# An antibody Fv against ribosomal protein uL23

The binder covers a mixed surface on large ribosomal subunit protein uL23 from Verrucomicrobiota: hydrophobic side chains from helices near the N terminus and mid-chain, adjoining strands, and a loop rich in basic residues. All structures and outcomes here are model predictions, untested by experiment.

Target: MNEPFDHLQTVLLTEKATLLSEKENQYVFRVAPRANKLEIKRAVEVLFKKTVVNVNTANFAGKKKRERTASFGRRANWKKAIVTLKEGEKLDLV

Starting Fv: VH: EVQLVESGGGLVQPGGSLRLSCAASGFDIDDYHMTWVRQAPGKGLEWIGYINAYDGSTYYASWAKSRSTISRDTSKNTVYLQMGSLRAEDMAVYYCARLNLLPGIGITAWGQGTTVTVSS VL: AIRMTQSPSSFSASTGDRVTITCQASESIGNALSWYQQKPGKAPKLLIYYADTLASGVPSRFSGSGSGTDFTLTISSLQPEDFATYYCAQSLSSESPLVVFGGGTKVEIK

Modelled complex:
């Protein structure tokens, strides 16, 4: 059975993502590749008890892997979600 | 189905070393941080450290830092723990686990553990 | 570094009892607390995360509460399968990005 946190892999805390959370009330997550927008919305709402008004997703090509055998591969594609919370609501991140 | 299977436990001598393996299935270790936790007989849980899924960087509890190495082989979907200079207090069940770094989530899946016995 | 203190360390209870276990952080950790259940000879399992949210499949008799430094796990009516050891842990906070477990609370059958 899938848990809500199975759809959310991590919060991206890059300089750009931090600015989005402070100025636009938007939070950037790396999410499971198979998670759809409704699953991501529900996961954020259940996990953080907040109201999600929008979810945008984008797919990215995997980066090259560094293998100990000097072989190279490509990581699986990953998905980013930009989640907008209801005005006046914020996530307490760390 | 998420599964974590530890192996490599057994009897080791004081001053020796261990190398534990954790084979993951049902998910890619490139996507989820992995952690090791141990439990001495009759004692509580003790966190050892973790490996970051995306860049492979590692963090350790202060007691573990000088003699522990967490590594991985992503082509085998396997995480490793190496620990040297073993002492009697290192006798424990060692668990591999999946860690979520969202605040308050914690350890979301546990292996069944592998037992390390330290004796002379 | 953050310290997590659980109390009591152990106690005996009867089926049907209301059970309360506490966990105290040495510094505020907001809601960054999880609870784990461990039965003898088994791996721990996640019971409660984000202080008060039940993990999937956890019976509603379990509840979590608290924020900041003081947290409580409550079992409203103890069942035979609930005799186990319970651990709290903080997993991420402004003071410690590391995982820190409490000492555990063993619930024994009376």
């Amino acid at each position: 059975m899938n848990e809500p946190f199975d759809h959310l892999q991590t919060v991206l805390l890059t300089e750009k993502a931090t600015l989005l959370s402070e100025k636009e009330n938007q939070y950037v997550f790396r999410v499971a590749p198979r998670a759809n927008k409704l699953e991501i919305k529900r996961a954020v709402e259940v996990l953080f008890k907040k109201t999600v008004v929008n979810v945008n997703t984008a797919n990215f090509a995997g980066k090259k892997k560094r293998e100990r055998t000097a072989s190279f591969g490509r990581r699986a594609n990953w998905k980013k979600a930009i989640v907008t919370l209801k005005e006046g609501e914020k996530l307490d991140l760390v | 189905e998420v599964q974590l299977v530890e192996s490599g436990g057994g009897l080791v001598q004081p001053g020796g070393s261990l190398r534990l393996s954790c084979a993951a299935s049902g998910f890619d270790i490139d996507d989820y941080h992995m952690t090791w936790v141990r439990q001495a007989p009759g004692k509580g849980l003790e966190w050892i450290g973790y490996i970051n899924a995306y860049d492979g960087s590692t963090y350790y509890a202060s007691w573990a830092k000088s003699r522990s190495t967490i590594s991985r082989d992503t082509s085998k979907n396997t995480v490793y723990l190496q620990m040297g200079s073993l002492r009697a207090e290192d006798m424990a069940v060692y668990y591999c686990a999946r860690l979520n770094l969202l605040p308050g989530i914690g350890i979301t899946a546990w292996g069944q553990g592998t037992t390390v016995t330290v004796s002379s | 570094a953050i310290r997590m203190t659980q109390s009591p360390s152990s106690f005996s209870a009867s089926t049907g009892d209301r059970v309360t276990i506490t966990c105290q952080a040495s510094e505020s950790i907001g809601n960054a607390l999880s609870w784990y259940q461990q039965k003898p000879g088994k791996a721990p399992k996640l019971l409660i995360y984000y202080a008060d949210t039940l993990a999937s499949g956890v019976p509603s008799r379990f509840s979590g509460s608290g924020s900041g430094t003081d947290f409580t796990l409550t079992i409203s009516s103890l069942q035979p399968e609930d005799f186990a050891t319970y651990y709290c842990a903080q997993s991420l906070s402004s003071e410690s990005p590391l995982v820190v477990f409490g000492g555990g609370t063993k619930v024994e059958i009376k």

Binder residues carry H: or L: for the heavy or light chain, numbered sequentially along each; target residues have no prefix. Each mutant is built on and compared with the reference, the best design so far.

## Heavy-chain loops and the light-chain rim

The H:Y32->E, H:I105->P mutant is predicted to lose affinity. In the reference, H:Y32 in CDR-H1 hydrogen-bonds to the D6 backbone and lies against Q9, while H:I105 in CDR-H3 touches F5. The mutant has no reliable pose. An acid near D6 or a proline constraining the loop could be responsible.

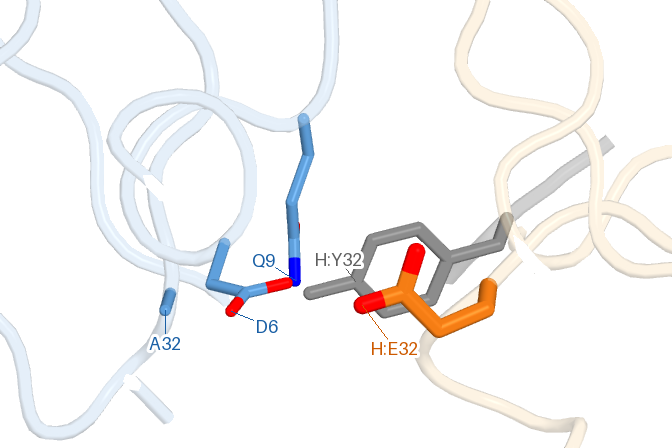
H:Y32->E beside D6, Q9 and A32, with the old side chain gray, the new one orange and target residues blue. Here and below, any dashes link polar atoms that lie close in one sampled model; a bond that most other predictions lack is treated as absent in the text.

In the computational screen, H:D28->T with L:S93->R leaves binding about unchanged. CDR-H1 gives up a faint touch on A76. In CDR-L3, where serine made no lasting contact, arginine reaches L13 and hydrogen-bonds to the V94 backbone. These additions bring no net benefit, and neither change is kept.

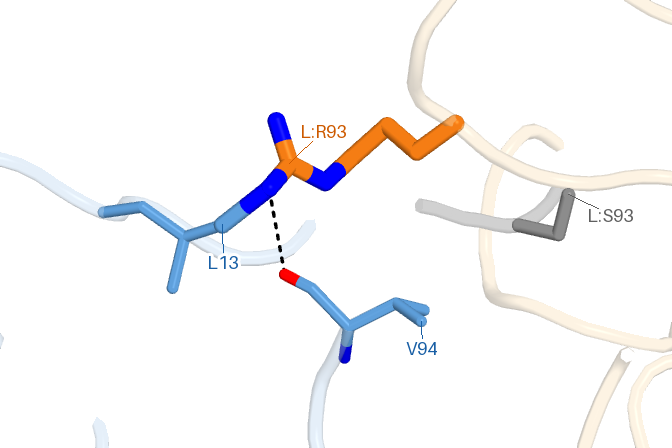
L:S93->R near L13 and V94, with the old binder laid onto the new pose.

Here is what H:Y32->F with L:A55->P does in the model: affinity stays about level. Phenylalanine lacks the hydroxyl, loses the D6 hydrogen bond and only grazes that residue. Proline in CDR-L2 brushes E3 as alanine did, while L:S56 trades packing on E3 for a hydrogen bond. The tyrosine hydroxyl seems dispensable in this pairing.

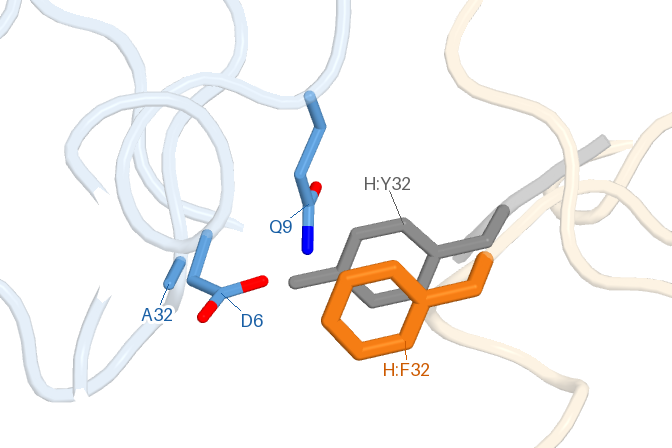
H:Y32->F beside D6, Q9 and A32.

Predicted affinity after H:Y54->I with L:A32->S stands roughly level with the reference. The CDR-H2 tyrosine covered T10 and R30, its backbone hydrogen-bonding to R75; isoleucine retains only R30. Neither residue at CDR-L1 position L:32 engages the target. The contacts do not explain why the loss costs so little.

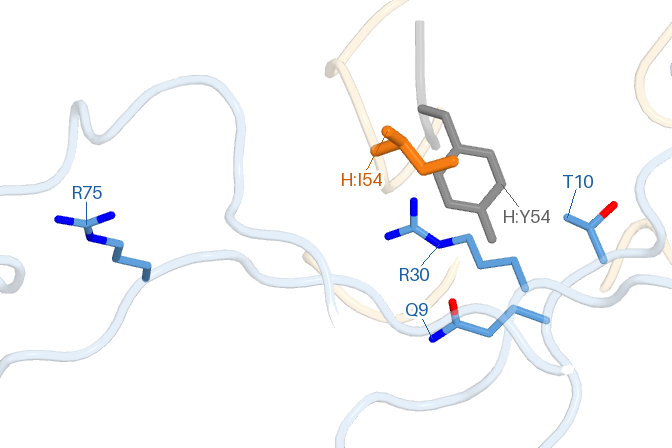
H:Y54->I among Q9, T10, R30 and R75.

## The light-chain framework over F5

The model suggests that L:Y49->W with L:S93->N leaves affinity about where it was. Tryptophan keeps the tyrosine's contacts with F5 and L47 and adds P4, and H:I105 also reaches L47. Asparagine, like serine, stays clear of the target. The larger ring appears to fit without offering an advantage.

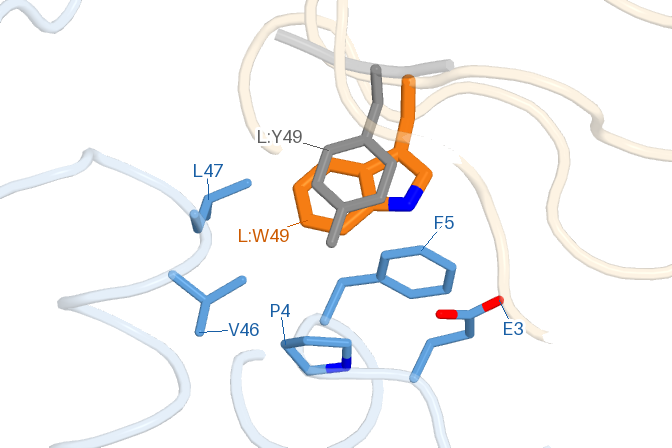
L:Y49->W near E3, P4, F5, V46 and L47.

The H:D31->G, L:Y49->L mutant is expected to roughly keep the reference's affinity. Glycine gives up the CDR-H1 salt bridge to R30 and just skims Q9; leucine holds F5 but not L47. The pose shifts: L:L46 leaves F5, H:D30 hydrogen-bonds to the A76 backbone, and H:I51 and H:S71 meet A70. These gains may offset the losses. The starting design remains the reference.

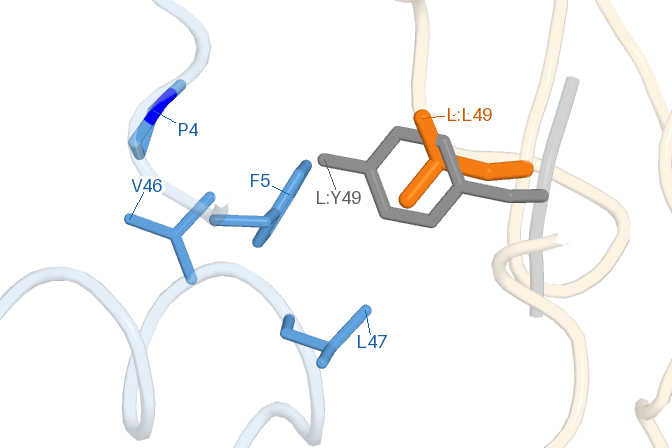
L:Y49->L near P4, F5, V46 and L47.

## CDR-H1 and CDR-H2 along the strands

In the screen, H:D30->Q with H:Y54->F is predicted to strengthen binding. Glutamine gives up the K65 salt bridge and sits only loosely against R74, R75 and A76. Phenylalanine keeps T10, R30 and the backbone bond to R75, and adds Q9. A less polar ring may settle better on the strands, though neither change is tested alone. Both enter the reference.

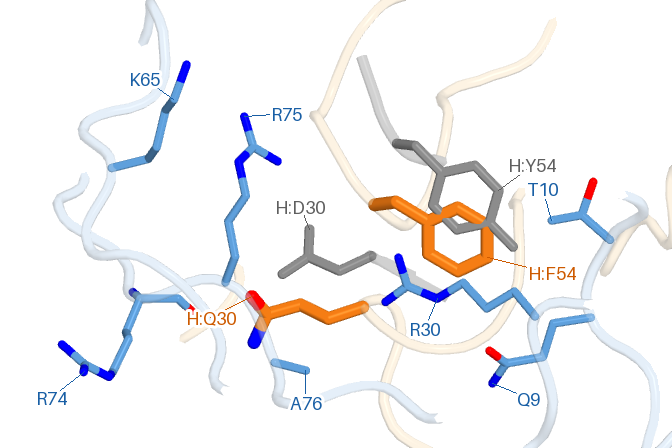
H:Y54->F and H:D30->Q with Q9, T10, R30, K65, R74, R75 and A76.

## CDR-H3 and the hydrophobic patch

Here is the computed effect of H:L99->I with H:I105->F: affinity falls sharply. H:L99 had no persistent target contact, whereas H:I105 rested on F5 and L47. The model cannot place the mutant confidently. Phenylalanine may crowd the patch, or branching at H:99 may disturb the loop.

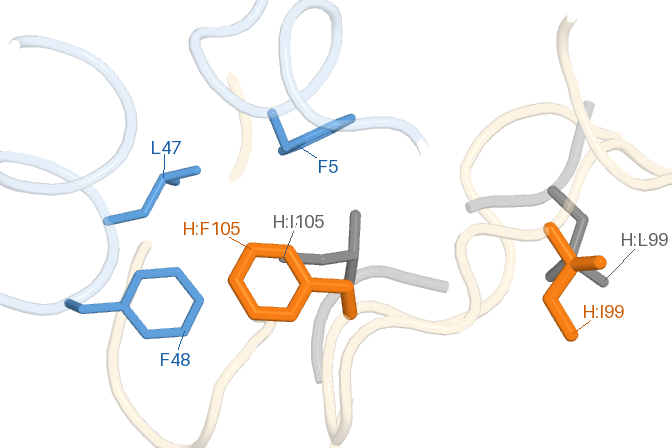
H:I105->F and H:L99->I near F5, L47 and F48.

Predicted affinity after H:P103->M stands above that of the reference. The proline had no stable contact in that design; methionine reaches F48. H:L102 moves from F29 to F48 and H:Q30 settles on A76, while L:T53 loses its hydrogen bond to K49. A long, flexible nonpolar side chain probably covers F48 better. This single change is carried forward.

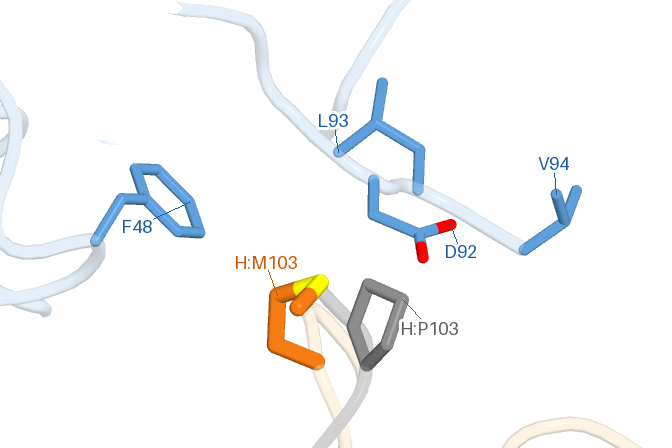
H:P103->M near F48, D92, L93 and V94.

The model suggests that H:I105->V leaves affinity lower than before. Valine still touches F5, but H:L102 loses V11. Being one carbon shorter, valine may fill the space beside F5 less completely, so isoleucine stays.

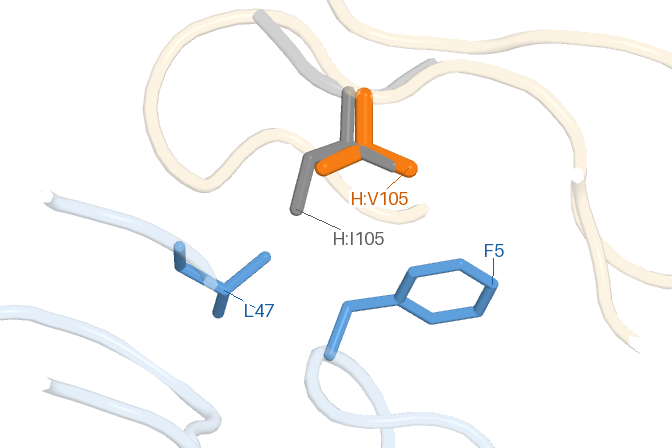
H:I105->V beside F5 and L47.

## Strand face and patch together

The H:F54->I, H:I105->F mutant is predicted to lose much of its affinity. It replaces the ring on Q9, T10 and R30 and enlarges the residue on F5, and no dependable pose emerges. Both mutants carrying H:F105 fare badly, which suggests crowding, but each has a second change.

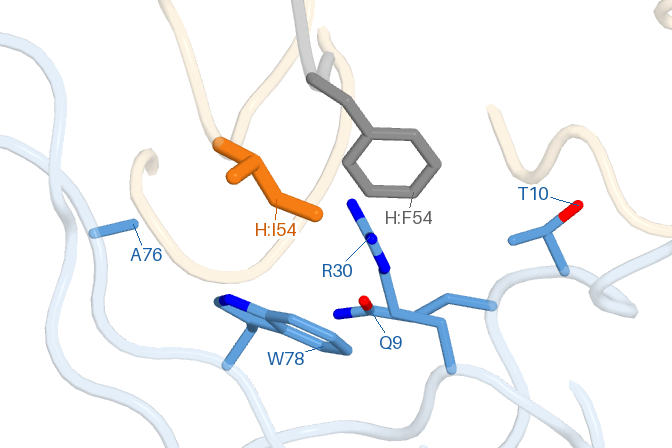
H:F54->I near Q9, T10, R30, A76 and W78.

In the screen, H:Y32->D with H:L102->P is predicted to weaken binding greatly. Tyrosine lay on D6 and bonded to its backbone; leucine spanned L8, T10, V11 and F48. The mutant's placement is uncertain. Again an acid near D6 accompanies a CDR-H3 proline, so charge repulsion, lost packing and loop distortion cannot be separated.

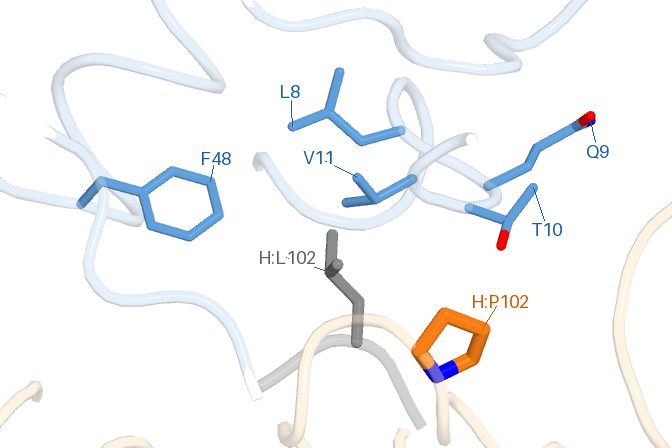
H:L102->P near L8, Q9, T10, V11 and F48.

## The target's N-terminal segment

Here is what H:N100->S with L:A55->Q does in the model: it raises affinity. In CDR-H3, serine gives up the asparagine's hydrogen bond to the F5 backbone and stays only lightly in touch. Glutamine lies against E3, which alanine scarcely reached. H:V2 gains M1, H:L102 and H:I105 gain L47, and H:L102 leaves V11 and F48. The binder may sit more snugly on the helices. Both changes are kept, their separate effects unknown.

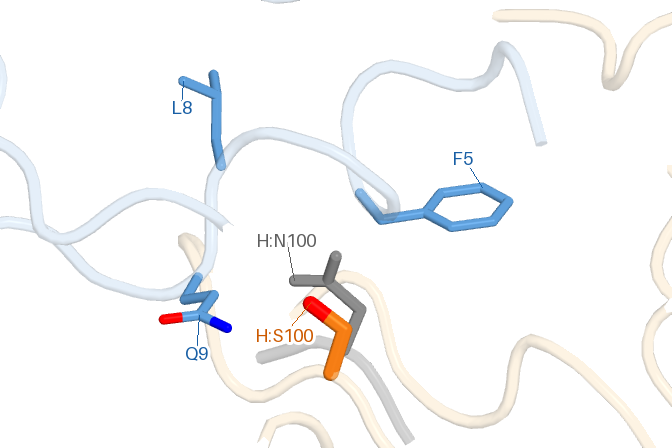
H:N100->S near F5, L8 and Q9.

## CDR-H2 and the contacts around the helices

Predicted affinity after H:F54->I with L:Y50->R stands far below the reference. One ring lay on Q9 and R30, the other, in CDR-L2, on L47. With both gone, no pose is convincing. Arginine may suit a hydrophobic spot near K49 poorly, but the heavy-chain change could also account for the drop.

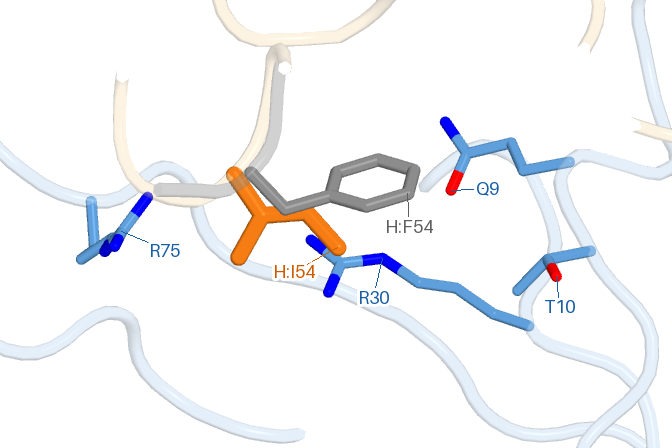
H:F54->I near Q9, T10, R30 and R75, with the mutant laid onto the earlier design's pose.

The model suggests that H:T108->S with L:D52->P leaves affinity much lower than before. Serine removes a methyl group from a CDR-H3 residue touching F5, and proline removes the CDR-L2 acid paired with K49. Either loss might explain why the mutant finds no secure pose.

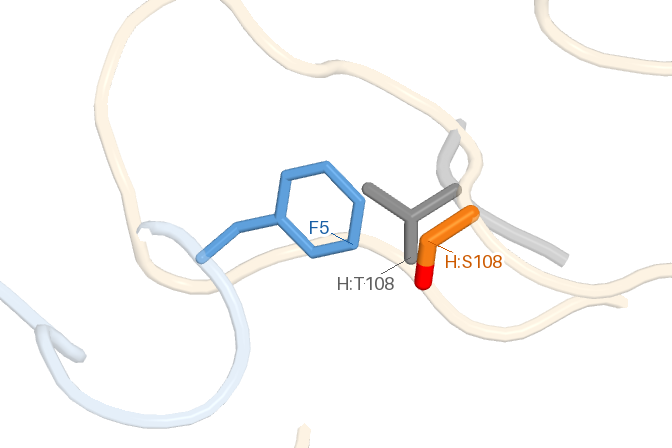
H:T108->S beside F5, with the mutant laid onto the earlier design's pose.

The H:F54->L mutant is expected to lose a great deal of affinity. Exchanging the ring on Q9 and R30 for leucine is enough to leave the pose unresolved. A flat ring may suit this face better than a branched chain. Isoleucine was tolerated in the starting design alongside L:A32->S, however, so the preference seems to depend on the surrounding changes.

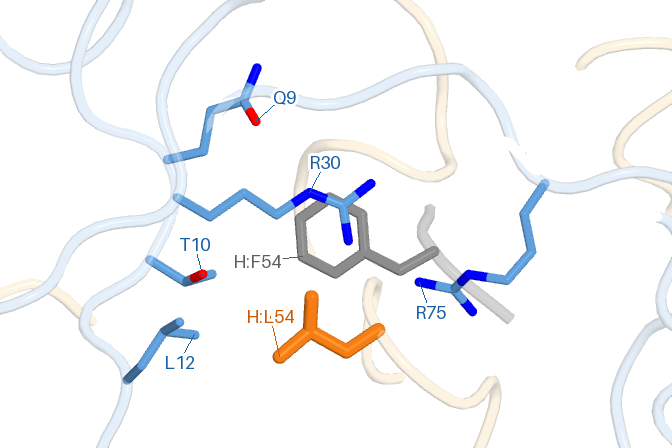
H:F54->L near Q9, T10, L12, R30 and R75.

In the screen, H:D55->N with H:T108->V is predicted to strengthen binding. Asparagine in CDR-H2 grazes R75 as aspartate did. Valine keeps the contact with F5, and H:F27 gains M1. Replacing threonine's hydroxyl with a methyl plausibly suits the nonpolar F5 ring, though the pair shares the credit. Both changes are kept.

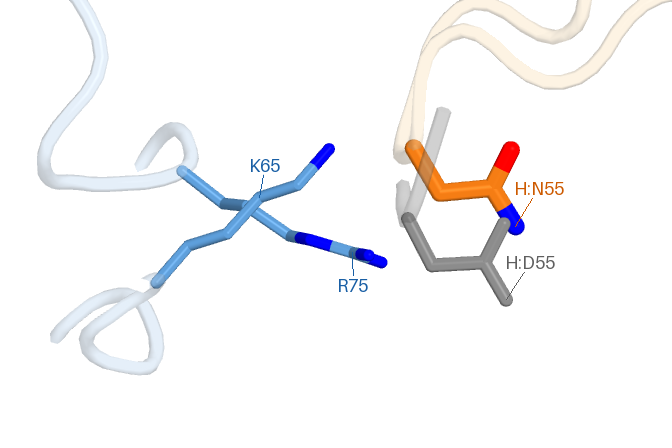
H:D55->N near K65 and R75.

## What this surface asks of a binder

The best design carries H:D30->Q, H:Y54->F, H:D55->N, H:N100->S, H:P103->M, H:T108->V and L:A55->Q. Its interface is confidently modelled, and its predicted binding is far better than the start's.

Final Fv: VH: EVQLVESGGGLVQPGGSLRLSCAASGFDIQDYHMTWVRQAPGKGLEWIGYINAFNGSTYYASWAKSRSTISRDTSKNTVYLQMGSLRAEDMAVYYCARLSLLMGIGIVAWGQGTTVTVSS VL: AIRMTQSPSSFSASTGDRVTITCQASESIGNALSWYQQKPGKAPKLLIYYADTLQSGVPSRFSGSGSGTDFTLTISSLQPEDFATYYCAQSLSSESPLVVFGGGTKVEIK

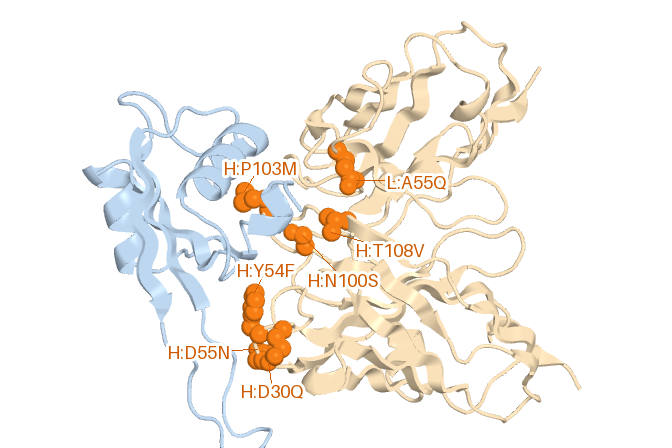
The whole final complex, with the target pale blue, the binder pale orange and side chains that differ from the start as orange spheres.

The predictions favor nonpolar cover for F5, L47 and F48. H:I105, H:V108, L:L46 and L:Y49 surround F5; H:L102 bridges the L8–T10 stretch and L47, which L:Y50 also touches; and H:M103 covers F48 and L93. The clearest evidence, from single changes, favors methionine over proline at H:103, isoleucine over valine at H:105, and phenylalanine over leucine at H:54, against Q9 and R30.

Around this core, the favored design keeps an aromatic H:Y32 by M1 and D6, salt bridges from H:R98 to D6 and L:D52 to K49, and polar L:Q55 and L:S56 at E3. The K65 salt bridge appears dispensable, and extra CDR-L3 contacts show no benefit.

The predictions argue against shrinking H:I105 or giving up the H:54 ring in the improved design. More tentatively, since these come only in pairs, they discourage acids at H:32, phenylalanine at H:105, arginine at L:50, serine at H:108, and proline at H:102, H:105 or L:52.